Substitutions in a minibinder designed against a Pedobacter 2'-5' RNA ligase family protein

The target was a 2'-5' RNA ligase family protein from Pedobacter, possibly a single domain of it.

Target sequence: MSKSEIAPPLILTLRMDEHSQEYFNVLRRKHFPKQRNYLLAHLTLFHHLKENQQTIDAIRAIRSEIFDLQFTGLKFLGGGVAYAAESEPLMKIRHQIADALLDQLIPQDRQGYRPHITVQNKVSFENAKALFEELKATFRPISITAHGLDLWQYLGGPWRHHSHHPFQAKGKK

Starting binder sequence: NLLERTDGPLTYDDVLAILQEFADQGTGTRAEIAEVFRRLAENNPDAGEDMLRIVEELKGRIDDAQLADIFAEVASPYD

Modelled complex:
Amino acid sequence: MSKSEIAPPLILTLRMDEHSQEYFNVLRRKHFPKQRNYLLAHLTLFHHLKENQQTIDAIRAIRSEIFDLQFTGLKFLGGGVAYAAESEPLMKIRHQIADALLDQLIPQDRQGYRPHITVQNKVSFENAKALFEELKATFRPISITAHGLDLWQYLGGPWRHHSHHPFQAKGKK
Amino acid sequence: NLLERTDGPLTYDDVLAILQEFADQGTGTRAEIAEVFRRLAENNPDAGEDMLRIVEELKGRIDDAQLADIFAEVASPYD
Repeated sequence: MSKSEIAPPLILTLRMDEHSQEYFNVLRRKHFPKQRNYLLAHLTLFHHLKENQQTIDAIRAIRSEIFDLQFTGLKFLGGGVAYAAESEPLMKIRHQIADALLDQLIPQDRQGYRPHITVQNKVSFENAKALFEELKATFRPISITAHGLDLWQYLGGPWRHHSHHPFQAKGKK
Repeated sequence: NLLERTDGPLTYDDVLAILQEFADQGTGTRAEIAEVFRRLAENNPDAGEDMLRIVEELKGRIDDAQLADIFAEVASPYD
């Protein structure tokens, strides 16, 4: 190992309103195995970006107003459960960044993008299926407000906040 | 057969056909079934839903304990 200057990769997430964030945090604390849970609930746009000027410029180029989005269903992960989101503004933002950074994207970030918030993972198939059925039986759409984007440094389990990139308040025009 | 003839990702229909053949012939090692699911998950953000559908389709033809063991070995895309 020749150099100490290898920067940790960056993760990009959507920042939601504080009420919605706490709602999903409660669910994740309840259902995600405690010994394997380093994180609060999050909606990921990219799992592995290089910490360089190209990345920062791509994120700073995003121009968006604050928007609402809905979680319209559940996603079965095999070993857990997530809430699945639908949002045209989110998809536009995700695609704009992907186009600007295509040369650095890892396979996970190049595949089809399904925005979601994981509340359980790393459990048995039976436990995941039981939770999936339980949540599905009472599911109703959940609306949240998207406020901006957050970058994080990946530290091998835990994340360290890098920067926040806010959207514009609604009604400016 | 199809598993041996191809490399890379398997579609839902490919996996269903392979597992149905294993069940019909009483074949398919644990490692082969795990490999089938691993290849289903390759570049497939809907792999968990596909696995759930396959398990339901093959209910009663593949041992539930065997499936639980196999899923413990298959990496989640959200690890």

All structures and binding effects described here were computed and would need confirmation by experiment.

The first trial changed binder tyrosine 78, a loop residue resting against target His116, to tryptophan. The variant looked like neither a better nor a worse binder in the prediction and was not kept. Trp78 reached target Arg114 as well as His116, but the binder shifted, and its Asn44, Pro45 and Glu49 lost contacts with target Gln111, Gly112 and Lys75, respectively. These losses may have offset the larger ring's added packing.

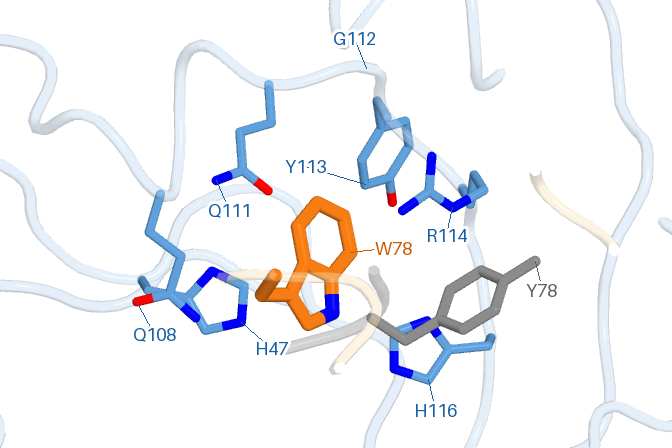
Tyrosine 78 to tryptophan near target Arg114 and His116, with the old side chain gray, the new one orange and target residues blue. Dashes in these pictures mark polar contacts in a single prediction; only those that persist from model to model count as bonds in the text.

The second trial changed binder aspartate 46 to leucine. This loop aspartate had formed salt bridges with target Lys75 and Arg114. The substitution was predicted to weaken affinity, and the starting design was retained. The variant could not be placed reliably on the target, probably because leucine offered nothing to pair with these positive charges.

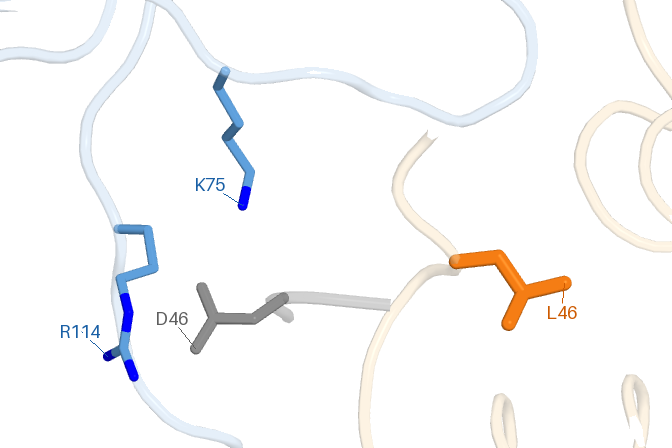
Aspartate 46 to leucine, overlaid on the earlier pose beside target Lys75 and Arg114.

The third trial changed the same salt-bridging aspartate 46 to valine. After this substitution, the binder was expected to bind more loosely, and it was set aside. Its position was again uncertain. The similar result with a smaller hydrophobic residue pointed to the missing charge more than to leucine's bulk.

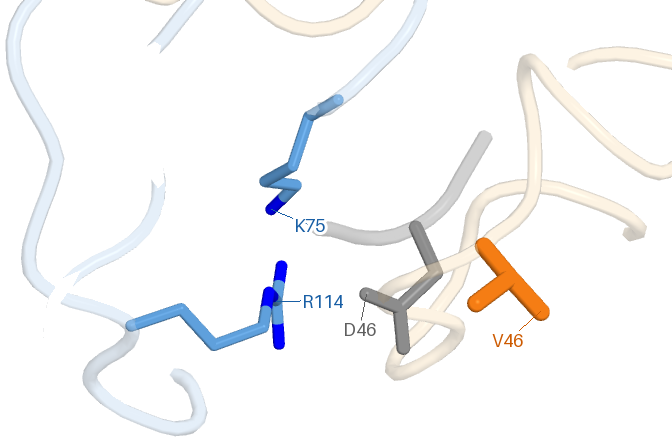
Aspartate 46 to valine, with target Lys75 and Arg114.

The fourth trial changed binder glutamate 56, which paired with target Lys129 from helix 3, to methionine. The computed result indicated a probable loss of affinity, and the substitution was dropped. No dependable binding arrangement emerged. Methionine is long and flexible like glutamate, but presumably could not replace its attraction to the lysine.

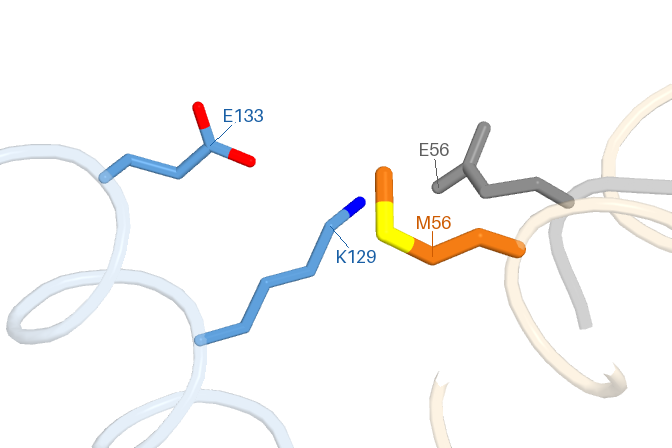
Glutamate 56 to methionine, overlaid on the earlier pose near target Lys129 and Glu133.

The fifth trial changed binder asparagine 43, a loop residue that only grazed target Pro107 and Gln111, to isoleucine. Bearing this substitution, the binder was predicted to bind less strongly and was not pursued. Its placement was unresolved. Such faint original contacts did not explain the loss, although a branched side chain might have distorted the loop.

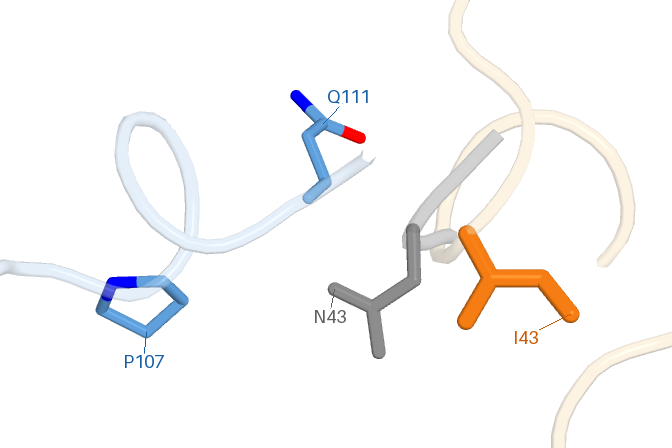
Asparagine 43 to isoleucine, overlaid on the earlier pose near target Pro107 and Gln111.

The sixth trial changed binder glutamate 49, in helix 3, to lysine. The glutamate had packed against target Lys75, formed a salt bridge with it, and hydrogen-bonded to the backbone of target Phe76 through both side chain and main chain. The variant looked like a worse binder in the prediction and was discarded. It had no well-defined position, plausibly because lysine brought positive charge near Lys75 and could not accept a hydrogen bond.

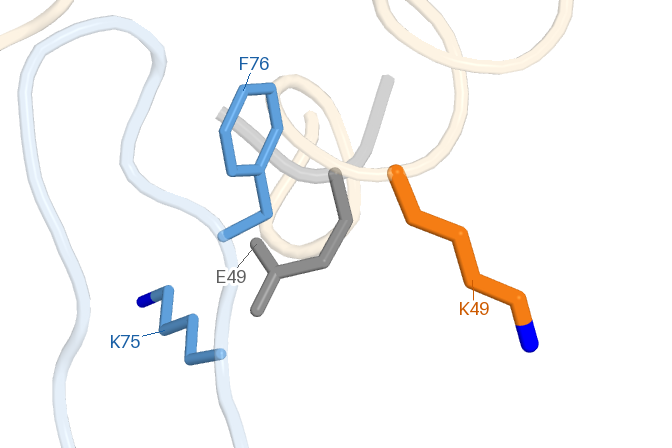
Glutamate 49 to lysine, with target Lys75 and Phe76.

The seventh trial changed binder valine 55, which lay against target Phe125 from helix 3, to alanine. This was predicted to weaken affinity, and the valine was kept. The modelled complex became unreliable, suggesting that a lone methyl group covered too little of the aromatic ring.

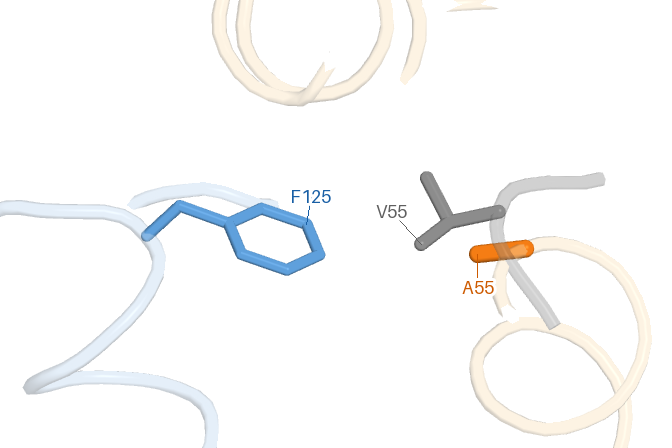
Valine 55 to alanine, with target Phe125.

The eighth trial changed binder glutamate 49, the partner of target Lys75 and Phe76, to arginine. After this substitution, the binder was expected to bind more loosely, and it was not adopted. As with lysine, no trustworthy placement was found, consistent with a site that disfavored positive charge.

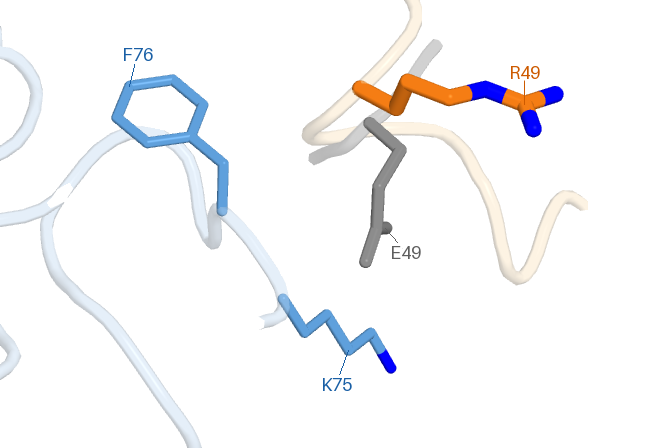
Glutamate 49 to arginine, with target Lys75 and Phe76.

The ninth trial changed binder proline 77, a loop residue that just brushed target Gln108, to isoleucine. The calculation suggested a loss of affinity, so the proline stayed. The variant's position was uncertain. The marginal contact did not account for this, but proline's rigidity may have helped to shape the loop.

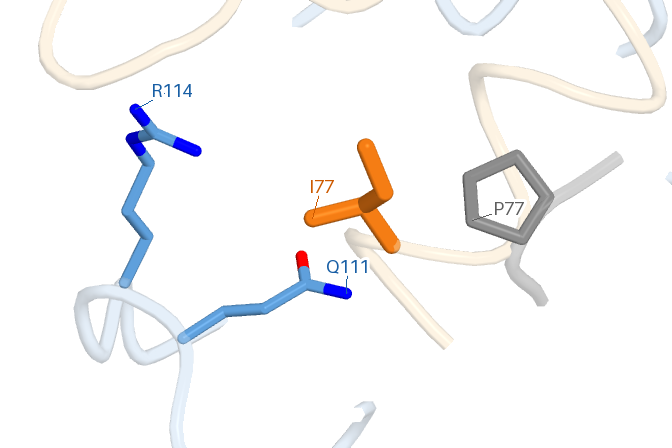
Proline 77 to isoleucine, with target Gln111 and Arg114.

The tenth trial changed binder glutamate 49, still engaged with target Lys75 and Phe76, to glutamine. With this substitution, the binder was predicted to bind less strongly than the starting design, which remained the best design so far. No reliable complex was obtained. Since glutamine preserves glutamate's size and can accept hydrogen bonds, the negative charge itself appeared to matter.

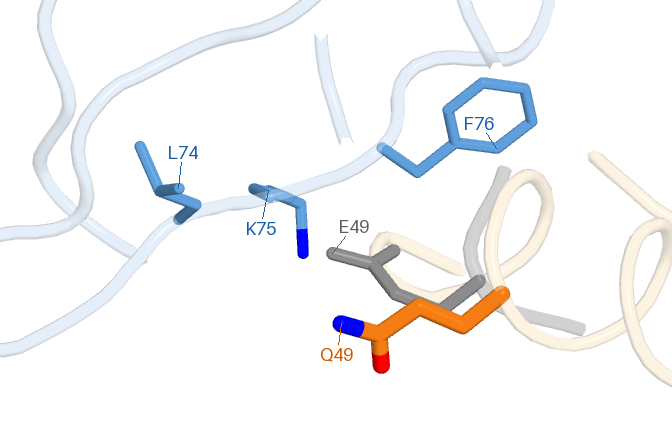
Glutamate 49 to glutamine, with target Leu74, Lys75 and Phe76.

The eleventh trial changed binder alanine 72, a helix 4 residue without consistent target contact, to valine. The variant looked like a better binder in the prediction and became the best design so far. Val72 packed against target Gly79 and Phe125, and binder Met51 also came into contact with Phe125. The added methyl groups probably filled space beside the ring and the glycine, whose lack of a side chain allows close approach.

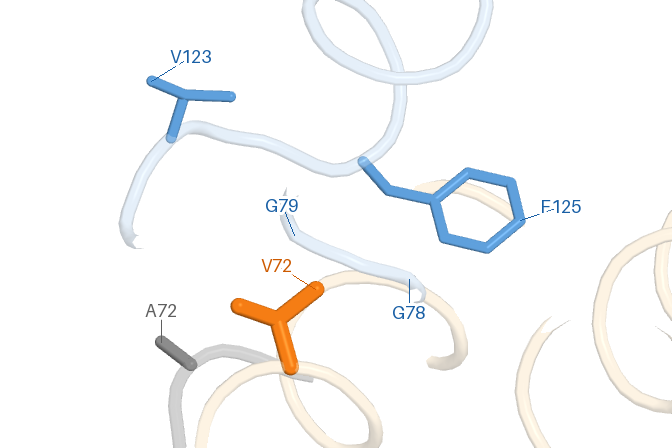
Alanine 72 to valine, with target Gly78, Gly79, Val123 and Phe125.

The twelfth trial changed binder tyrosine 78 to aspartate. In the Val72 design, the tyrosine had packed against target Lys75 and His116 and made a backbone hydrogen bond to target Asn121. The substitution was predicted to improve affinity and was carried forward. Asp78 only skimmed target Gln108, while binder Pro77 took up a backbone hydrogen bond to Asn121. The benefit may have come from the loop resettling without a bulky ring, as the aspartate's own contact explained little.

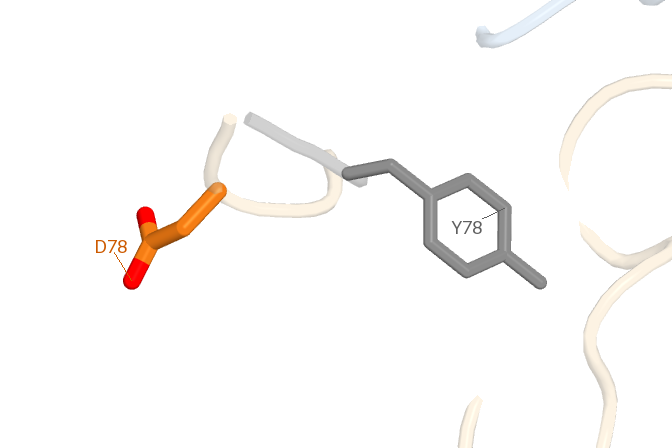
Tyrosine 78 to aspartate, with no target residue close enough to be drawn.

The thirteenth trial changed binder methionine 51, in helix 3 and now against target Phe125, to histidine. After this substitution, the binder was expected to bind far more loosely than the best design so far, and it was rejected. It could not be positioned with any certainty. A rigid, polar ring was probably a poor replacement for a pliable hydrophobic chain beside the phenylalanine.

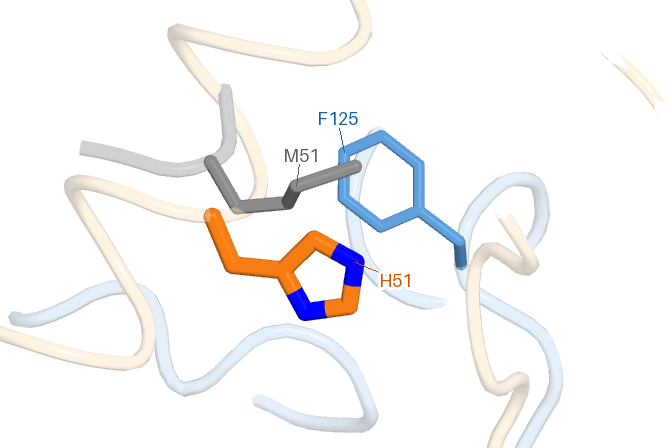
Methionine 51 to histidine, overlaid on the earlier pose beside target Phe125.

The fourteenth trial changed binder alanine 68, which packed against target Phe125 from helix 4, to glycine. The computed result indicated a probable gain in affinity, and this became the best design so far. Gly68 scarcely met Phe125, and binder Leu52 lost contact with it. However, binder Asp69 gained a hydrogen bond to the Phe125 backbone, and Val72 reached target Gly78. Removing the methyl group may have let helix 4 sit closer, outweighing glycine's usual cost to helix stability.

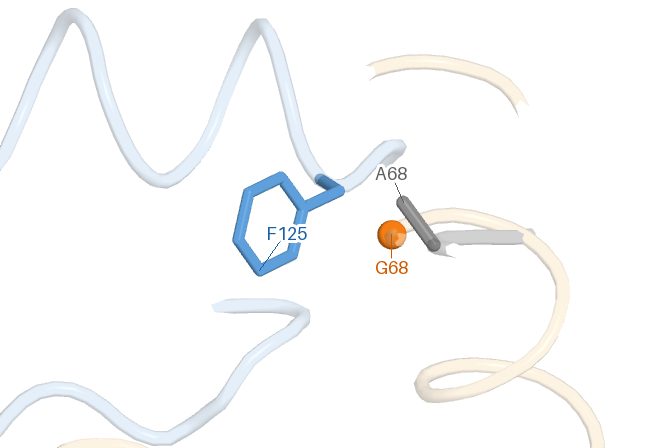
Alanine 68 to glycine, with target Phe125.

The fifteenth trial changed binder aspartate 69, the helix 4 residue bonded to the backbone of target Phe125, to glutamate. Bearing this substitution, the binder was predicted to bind with about the same strength, and the aspartate was retained. Glu69 lost the hydrogen bond and made only glancing contact with Phe125, suggesting that this bond alone contributed little.

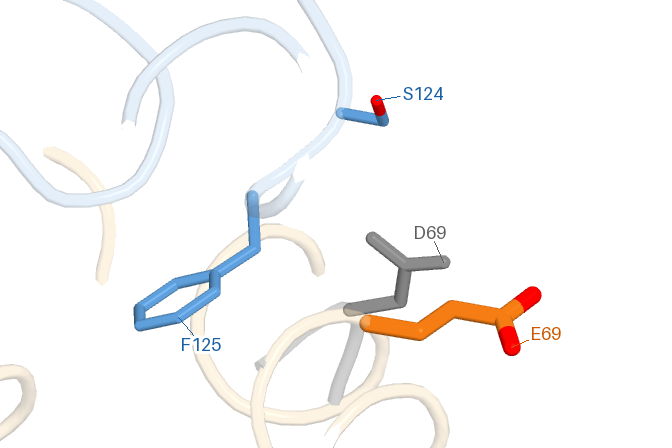
Aspartate 69 to glutamate, with target Ser124 and Phe125.

The sixteenth trial changed binder asparagine 44, a loop residue with a backbone hydrogen bond to target Gln111, to alanine. The variant looked like a much worse binder in the prediction and was not kept. Ala44 made no lasting target contact. Binder Pro45 lost its packing against target Gln111 and Gly112, and Glu49 its salt bridge with Lys75, although Leu52 regained Phe125. Because alanine has the same backbone groups, the asparagine side chain had probably been holding the loop in shape.

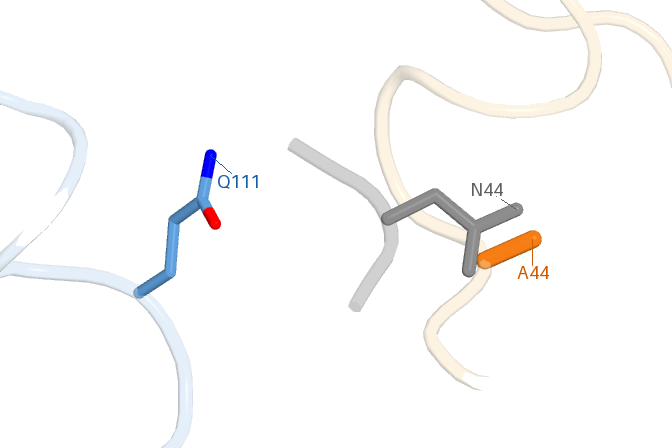
Asparagine 44 to alanine, with target Gln111.

The seventeenth trial changed binder glutamate 49 to aspartate. The glutamate had packed against target Lys75 and Phe76, with a salt bridge to the former and a hydrogen bond to the latter's backbone. The substitution was predicted to improve affinity and was kept. Asp49 lost the Lys75 contacts but still packed against Phe76, bonding to its backbone through both side chain and main chain. Alongside the lysine, arginine and glutamine variants, this suggested that the site favored a carboxylate near that backbone, with the salt bridge dispensable.

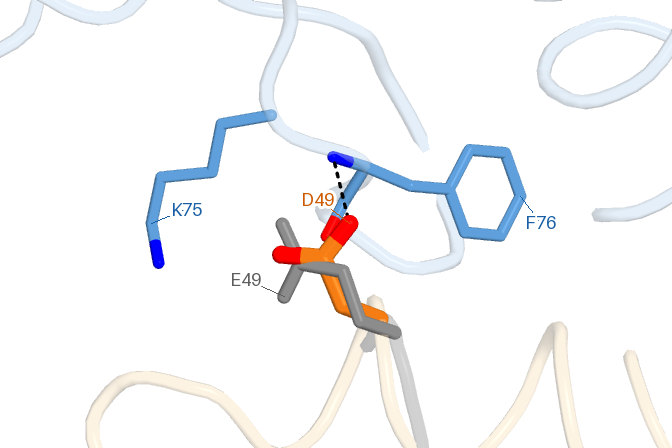
Glutamate 49 to aspartate, with target Lys75 and Phe76.

The best design overall combined alanine 72 to valine, tyrosine 78 to aspartate, alanine 68 to glycine and glutamate 49 to aspartate. It had a well-defined modelled interface and was predicted to bind far better than the starting design.

Final binder sequence: NLLERTDGPLTYDDVLAILQEFADQGTGTRAEIAEVFRRLAENNPDAGDDMLRIVEELKGRIDDAQLGDIFVEVASPDD

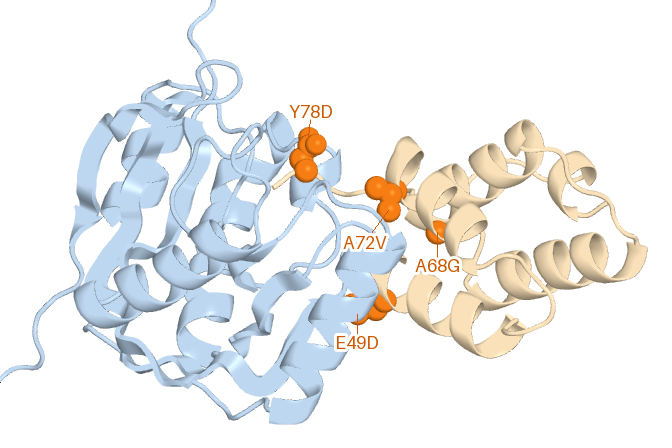
The final complex, with the target pale blue, the binder pale orange and the side chains that differ from the start shown as orange spheres.

The predictions favored hydrophobic cover for target Phe125, supplied by binder Met51, Val55 and Val72, with glycine at 68 apparently making room. Binder Leu52 lay against target Phe76, Lys129 and Phe132, and Phe71 against target Gly78, although neither binder residue was varied. Acidic side chains were favored at binder position 46 for target Lys75 and Arg114, at 56 for Lys129, and at 49, preferably aspartate, for the Phe76 backbone. In the loops, binder Asn44, Pro45 and Pro77 made backbone hydrogen bonds to target Gln111, Lys75 and Asn121, respectively, and position 78 did better with aspartate than with tyrosine. The predictions argued against neutralizing the charges at 46, 49 or 56, placing a positive charge at 49, using histidine at 51, shrinking Val55, or putting aliphatic side chains in place of Asn43, Asn44 or Pro77.